Mutating a minibinder against a bacterial hemerythrin-like domain

The binder covered a largely helical face of the target, a bacterial hemerythrin-like domain-containing protein, along with an adjoining loop. This surface mixed small and nonpolar residues with several basic side chains. The 67-residue binder met it with two helices and an N-terminal loop.

Target: MTRFLEDDHRRLEELLGSAMVSRDRIEQERYDEFRAGLLRHIGMEEKILLPAAQLSNGGTALSMAATIRLDHGAIAALLMPSPTPELIAMLRSILNKHNEVEEGPDGLYATCDKLVSSETEQLMTKLRAAPAVAVLPHSDTPAVLGAVRRALERAGYAYPSDSRHS

Starting binder: QFFWFDFDDEDSFFFMALLALYSALAANAAAEDEEEAERGAGILAFFLAKFDRSMDKVAREARREQQ

The predicted pose of the binder on its target:
């Protein structure tokens, strides 16, 4: 399972990079492919991996699960507004930290490989079958932007707020 | 999608709220008249609040685990 999920992280990193045509330009079709794939990846962890690990852990959620779910919420929220270079830079920063937590030797994937080793092929079948999540038009309403700001703050991230003059 | 709506998992409530929020964004964007737009905006507001409450619950869980 670890190799499959890490490979998917690399694939998504490449998609995001390819969507950034230049410093100021996002290619929307590729960004939508990235968003759909990233939501699918989050879904695999939220609906397949974390529940299976919890069950194999005697019904107790993994100690890291809440932190990982906060990251998932912050990431998913950042996919709703129209992309800007600043938003994409923040998204990349969050993903880098989040992916290191998942890929580390005491991280989510290593822990899950140990806990669910007897079910690996069954879980891999489910992971491979997970469908893409349909992505929707961006929303930049005050309500959506407020929800994004709150999700980032709850997950421990600073929203880029500094428009002050120097 | 039926695949993501595997129904009895309390811990997946957060992801279900996220999918419902994305569905509400689609409905709001597709509104053809003022009545549809008002319904879509109401549905969107409902799921934004639900997502926000779910994030707050998870944040409290994360703080307890760190103590």
């Amino acid at each position: 399972m670890t190799r499959f999920l890490e490979d998917d992280h690399r694939r998504l990193e490449e998609l995001l990079g390819s969507a950034m045509v230049s410093r100021d330009r996002i290619e929307q079709e590729r960004y939508d492919e990235f968003r759909a794939g990233l939501l699918r990846h989050i879904g695999m962890e939220e609906k397949i991996l974390l529940p299976a690990a919890q069950l194999s852990n005697g019904g107790t959620a993994l100690s890291m699960a809440a932190t990982i779910r906060l990251d998932h919420g912050a990431i998913a929220a950042l996919l709703m507004p129209s992309p800007t270079p600043e938003l994409i830079a923040m998204l990349r920063s969050i993903l880098n930290k989040h992916n290191e937590v998942e890929e580390g030797p005491d991280g989510l994937y290593a822990t899950c490989d140990k806990l669910v080793s007897s079910e690996t092929e069954q879980l891999m079948t489910k992971l491979r079958a997970a469908p893409a999540v349909a992505v929707l038009p961006h929303s930049d309403t005050p309500a959506v932007l407020g929800a994004v700001r709150r999700a980032l703050e709850r997950a421990g991230y600073a929203y880029p707020s500094d428009s002050r003059h120097s | 999608q039926f695949f993501w709506f595997d129904f009895d998992d309390e811990d997946s409530f957060f992801f279900m709220a996220l999918l419902a929020l994305y569905s509400a964004l689609a409905a709001n964007a597709a509104a053809e008249d003022e009545e549809e737009a008002e319904r879509g905006a109401g549905i969107l507001a409902f799921f934004l609040a639900k997502f926000d409450r779910s994030m707050d619950k998870v944040a409290r869980e994360a703080r307890r685990e760190q103590q």

All structures and outcomes here were computed, and none was measured. Each mutant was compared with the template, the best design up to that point. Mutations were made only in the binder, and the residues they touched belonged to the target.

The first mutant combined Phe15 to Ala, Leu48 to Glu and Ala59 to Ile. Phe15, in helix 1, had rested against the target's Ile42, Gly43, Glu46 and Lys47. In helix 2, Leu48 had touched Ala143 and Val144, and Ala59 had touched Leu70. With these mutations, predicted binding was much looser. No reliable complex emerged, plausibly because a broad ring was lost and a charge faced nonpolar surface.

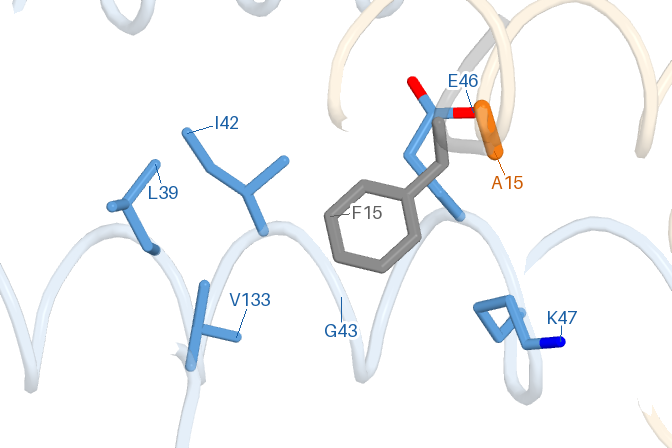
Phe15 to Ala near the target's Ile42, Gly43, Glu46 and Lys47, with the old side chain gray, the new one orange and target residues blue. The close-ups each come from a single predicted structure, whose polar contacts are dashed; the text follows the consensus of the predictions, so the two can differ.

Phe51 to Glu, Met55 to Ile and Ala59 to Leu all fell in helix 2. Phe51 had covered Gly73, Ala77 and Ala151, Met55 had touched Leu70, Gly73, Ala151 and Arg154, and Ala59 had met Leu70. The computed call was strongly unfavorable. The binder's placement was uncertain, perhaps because glycine and alanine side chains offer a carboxylate no partner.

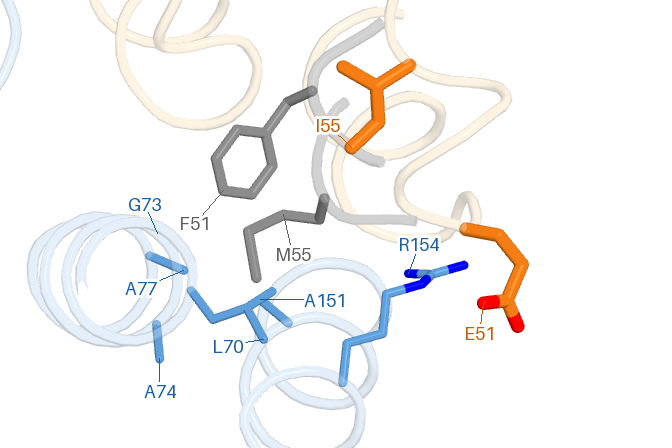
Met55 to Ile and Phe51 to Glu, overlaid on the template's pose, near the target's Leu70, Gly73, Ala77 and Ala151.

Next came Phe14 to Ser, Tyr22 to Val and Asp52 to Gln. Phe14 had touched Gly73, Tyr22 had lain against Leu39, Met80 and Leu136 while hydrogen-bonding to the Ala76 backbone, and Asp52 had formed salt bridges with Arg150 and Arg154. This variant lost predicted affinity. It had no dependable pose, and either the missing rings or the missing charge could have been responsible.

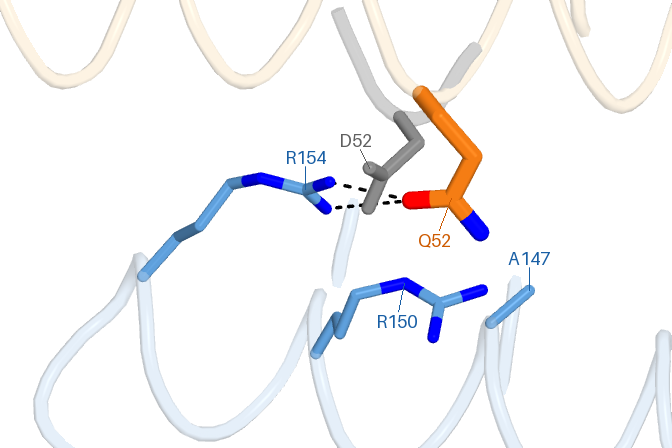
Asp52 to Gln beside the target's Ala147, Arg150 and Arg154.

Ala26 to Val, Leu48 to Phe and Ala62 to Met enlarged residues that had touched Leu136, the Ala143–Val144 pair and Ala66, respectively. Honestly, the modelled mutant looked like a big step backward. Its position was unresolved, leaving crowding as only a guess.

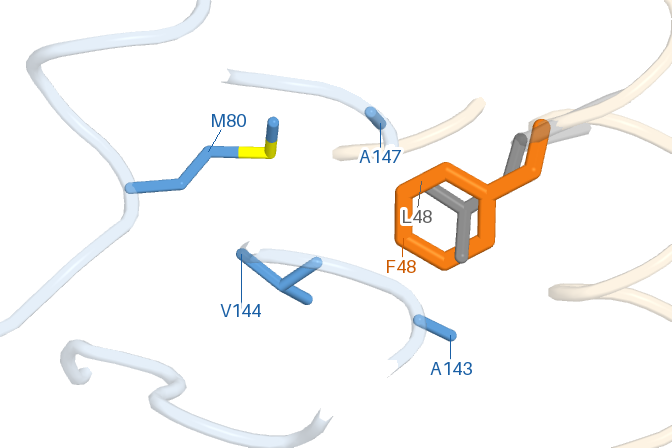
Leu48 to Phe near the target's Met80, Ala143, Val144 and Ala147.

Trp4 to Ile came with Tyr22 to Leu and Ala59 to Tyr. Trp4, in the binder's loop, had spanned Arg40, Gly43, Met44, Lys47, Ala130, Pro131 and Val133. Tyr22 had sat by Leu39 and Met80, and Ala59 by Leu70. Predicted binding held steady. Ile4 made no lasting contact and the binder's Phe3 also let go, while Leu22 retained Leu39 and Leu136, and Tyr59 added Arg154. Either the loop mattered less than its footprint suggested, or Tyr59 compensated.

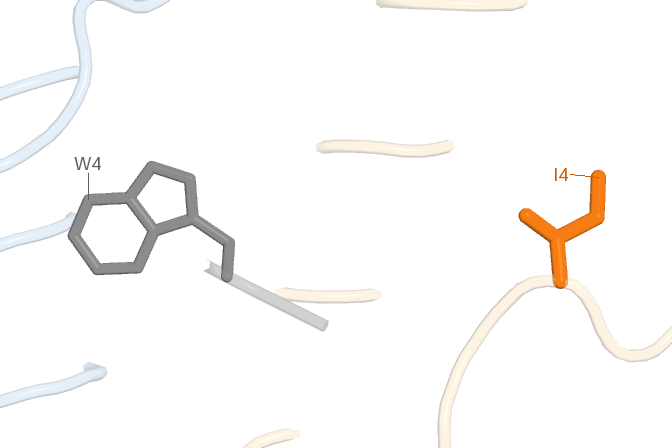
Trp4 to Ile, with the old binder overlaid on the new pose and no target residue near enough to draw.

Another mutant carried Trp4 to Tyr, Phe51 to His and Glu65 to Gln. Trp4 had lain between Met44 and Pro131, Phe51 over Gly73 and Ala77, and Glu65 against Ser63. The prediction was sharply unfavorable, with no trustworthy complex. Since an earlier mutant had tolerated losing Trp4, the polar histidine on a nonpolar patch seemed the likelier cause.

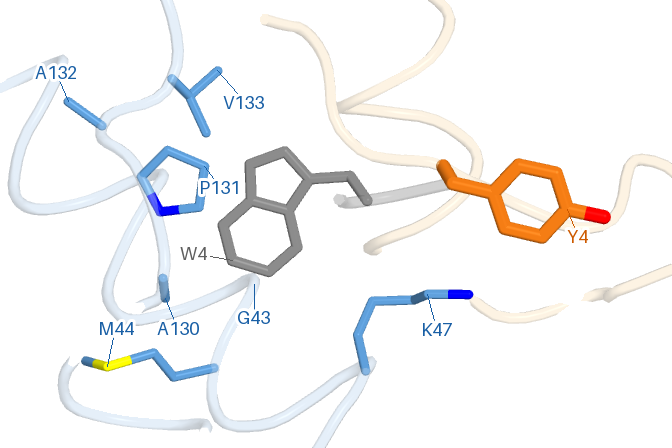
Trp4 to Tyr, overlaid on the template's pose, near the target's Met44, Lys47, Pro131 and Val133.

Phe15 to Leu, Tyr22 to Thr and Met55 to Pro replaced residues that had contacted the Ile42–Lys47 stretch, Leu39 and Met80, and Leu70 and Gly73, respectively. The variant lost much of its predicted affinity and could not be placed reliably. Proline may have disrupted helix 2, though both rings were also gone.

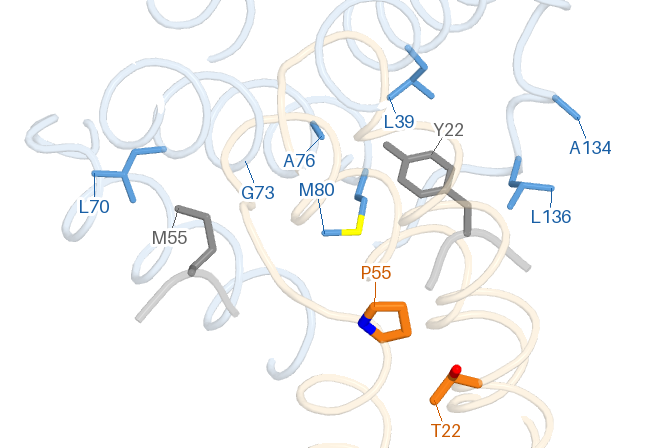
Tyr22 to Thr and Met55 to Pro, overlaid on the template's pose, near the target's Leu39, Leu70, Gly73 and Met80.

Asp6 to Glu, Leu25 to Asp and Met55 to Trp followed. Asp6 had only grazed Lys47, Leu25 had touched Met80 and Leu136, and Met55 had sat between Leu70 and Ala151. In the model, this looked like a step backward. The pose was uncertain, and a charge against nonpolar residues or an oversized indole could each explain the loss.

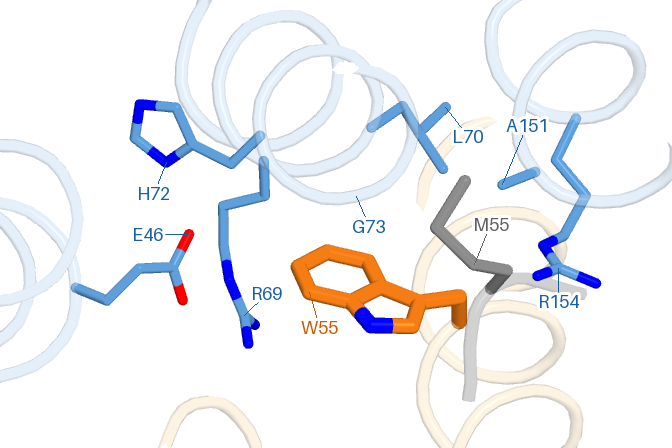
Met55 to Trp near the target's Leu70, Gly73, Ala151 and Arg154.

Leu48 to Val, Met55 to Gln and Ala62 to Pro altered helix 2 where it had met Ala143 and Val144, Leu70 and Gly73, and Ala66. Together they gave looser predicted binding. Val48 kept only Ala143, Gln55 kept only Arg154, and Pro62 had no consistent partner. The binder's Phe51 also lost Ala151, suggesting that the helix sat less snugly despite a new contact from its Leu44 to the target's Val144.

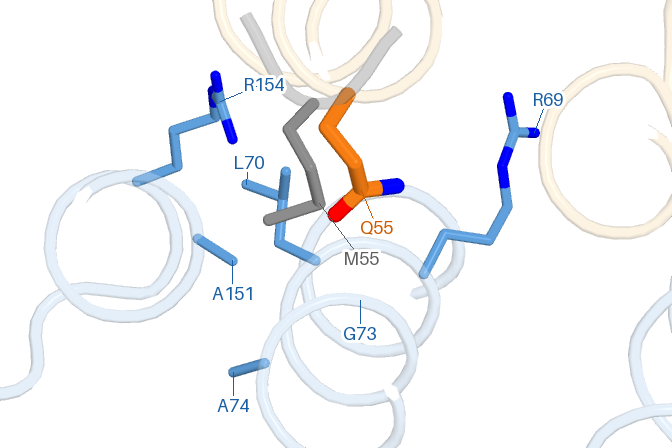
Met55 to Gln near the target's Leu70, Gly73, Ala151 and Arg154.

Ala26 to Arg and Leu48 to Arg also accompanied Met55 to Gln. The old residues had touched Leu136, Ala143 and Val144, and the Leu70 patch, respectively. The computed verdict was heavily unfavorable, and no arrangement was convincing. Added positive charge probably suited neither the nonpolar partners nor the nearby target arginines.

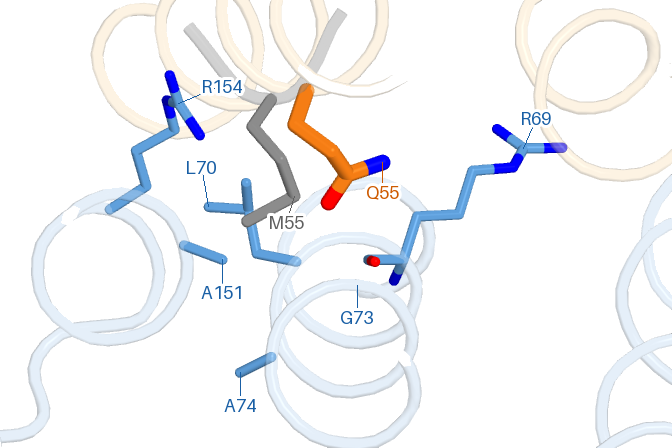
Met55 to Gln among the target's Arg69, Leu70, Gly73 and Ala74.

Phe3 to Leu was joined by Ala26 to Leu and Glu61 to Arg. Phe3 had touched Ile48, Ala130 and Pro131, Ala26 had met Leu136, and Glu61 had formed a salt bridge with Arg69. The variant kept its predicted affinity. Leu3 just brushed Pro131, Leu26 stayed on Leu136, and Arg61 rested against Ala66. The salt bridge appeared dispensable, as did the hydrogen bond from the binder's Tyr22, which also disappeared.

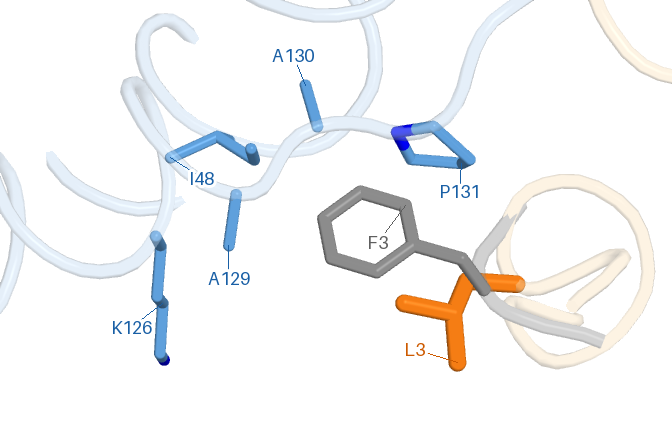
Phe3 to Leu near the target's Ile48, Ala130 and Pro131.

Asp6 to Asn, Ala26 to Tyr and Val58 to Ala came next. Asp6 had skimmed Lys47, Ala26 had touched Leu136, and Val58 had contacted Ala66, Arg69 and Leu70. The prediction looked like a wash. Asn6 and Tyr26 kept the same partners, while Ala58 retained only Leu70. The binder's Asp11 traded a hydrogen bond to Gln54 for a salt bridge with Arg69, possibly offsetting the loss.

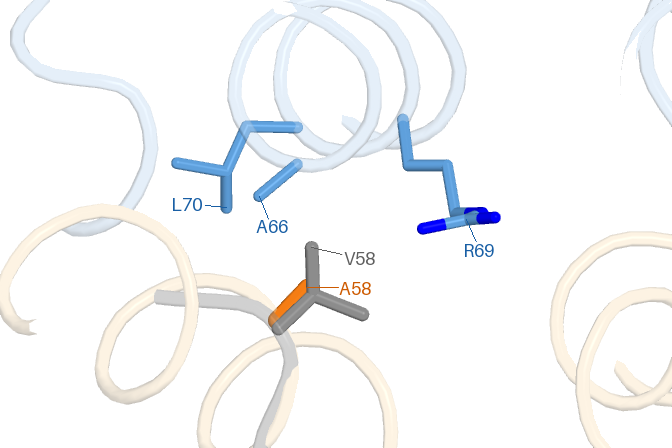
Val58 to Ala beside the target's Ala66, Arg69 and Leu70.

Leu18 to Ile, Tyr22 to Phe and Ala26 to Glu ran along helix 1. Leu18 had touched Ala76, Tyr22 had contacted Leu39, Met80, Leu136 and the Ala76 backbone, and Ala26 had met Leu136. Predicted binding became much tighter, and this mutant became the template. Ile18 stayed on Ala76, Glu26 only brushed Leu136, and Phe22 settled among Leu39, Leu79 and Met80. Losing the hydroxyl may have let the ring fit this nonpolar pocket better, though no mutation was tested alone.

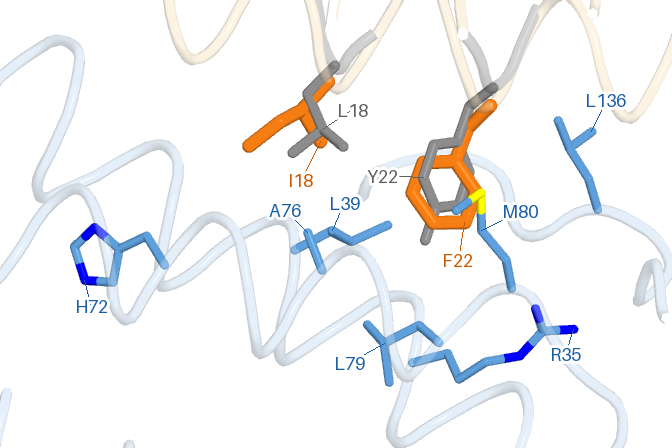
Tyr22 to Phe and Leu18 to Ile near the target's Leu39, Ala76, Leu79 and Met80.

The new template received Leu21 to Val, Leu25 to Met and Ala59 to Leu. Both leucines had touched Met80, and Ala59 had touched Leu70. The computed call was favorable, and these mutations were carried forward too. Val21 kept Met80, Met25 extended to His138 and Ser139, Leu59 added Arg154, and the binder's Phe51 gained Met80. Longer side chains probably widened the interface. Leu59 had also appeared in a much weaker prediction, where its companion mutations now seemed the likelier cause.

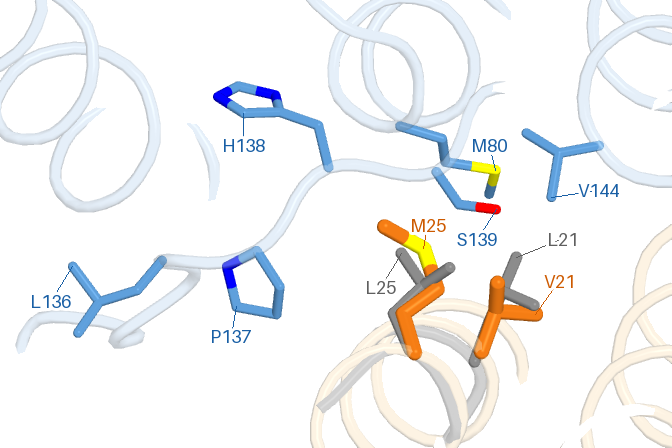
Leu25 to Met and Leu21 to Val near the target's Met80, His138 and Ser139.

Glu26 to Asn, Leu44 to Tyr and Phe51 to Leu were then combined. In this template Glu26 had touched Pro137, Leu44 had grazed Ser139 and Val144, and Phe51 had covered Gly73, Ala77, Met80 and Ala151. The variant showed a large drop in predicted affinity. Asn26 moved to Leu136 and Tyr44 leaned on Ser139 and Val144, but Leu51 had no stable contact. Leucine probably lacked the reach and flat face that this patch required.

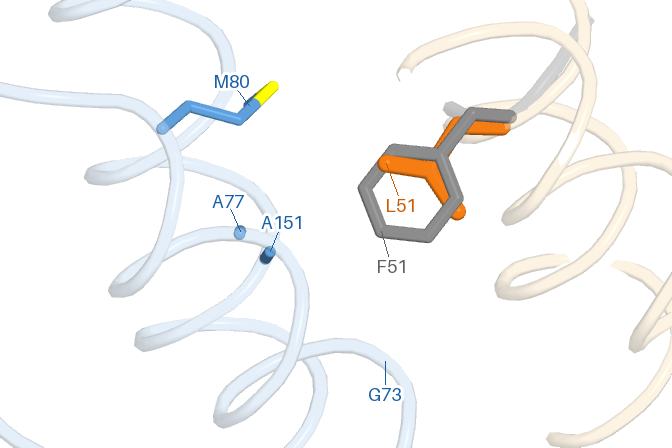
Phe51 to Leu near the target's Gly73, Ala77, Met80 and Ala151.

Phe22 to Met came with Leu48 to Phe and Glu61 to Gln. Phe22 had touched Leu39, Leu79, Met80 and Val135, Leu48 had met Ala143 and Val144, and Glu61 had skimmed Ala66. Honestly, the modelled result looked like a major setback. Phe48 added Ala147 and Gln61 touched Ala66, but Met22 contacted only Leu136, and the binder's Val21 lost Met80. The vacated pocket was a likely cause, although Phe48 had also featured in an earlier large loss.

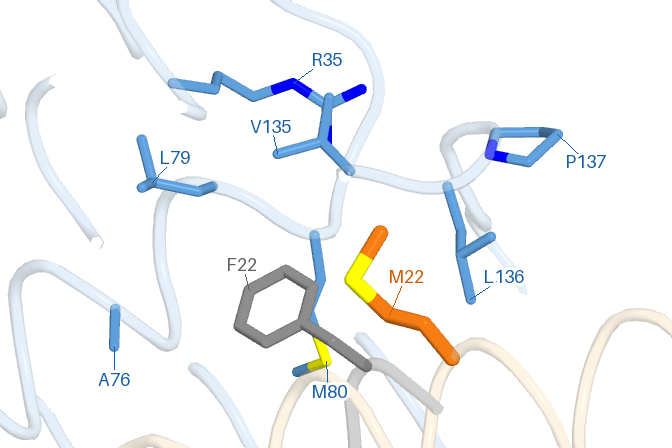
Phe22 to Met near the target's Leu79, Met80, Val135 and Leu136.

The best design overall carried Leu18 to Ile, Leu21 to Val, Tyr22 to Phe, Leu25 to Met, Ala26 to Glu and Ala59 to Leu. Its interface was confidently modelled, and its predicted binding was far better than the starting design's.

Final binder: QFFWFDFDDEDSFFFMAILAVFSAMEANAAAEDEEEAERGAGILAFFLAKFDRSMDKVLREARREQQ

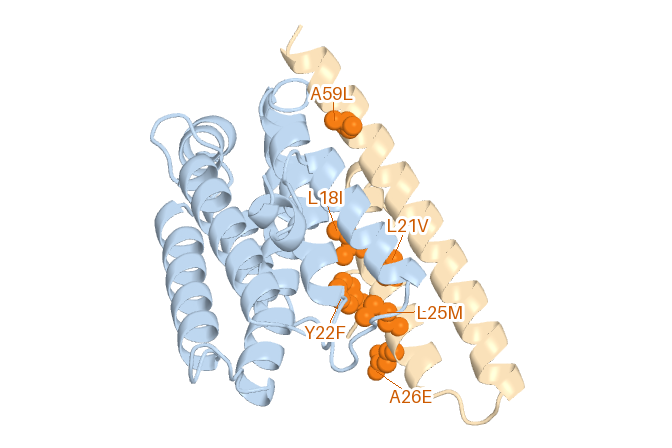
The final complex, with the target pale blue, the binder pale orange and side chains that differ from the start as orange spheres.

The predictions favored a nonpolar core with charge at its edge, though every inference rested on grouped mutations. Phenylalanine suited binder position 22, against the target's Leu39, Leu79 and Met80, and position 51, over Gly73, Ala77 and Ala151. Every mutant lacking Phe15, Leu48 or Met55 also fared worse, arguing for a ring at 15 and medium-sized nonpolar side chains at 48 and 55. Met25 and Leu59 extended the contact, while Asp52 and Asp56 complemented the target's Arg154, with Asp52 also reaching Arg150. Binder positions 3, 4, 26, 58 and 61 tolerated at least some change. The predictions discouraged charged or polar residues at 48, 51 and 55, aspartate at 25, and proline within helix 2.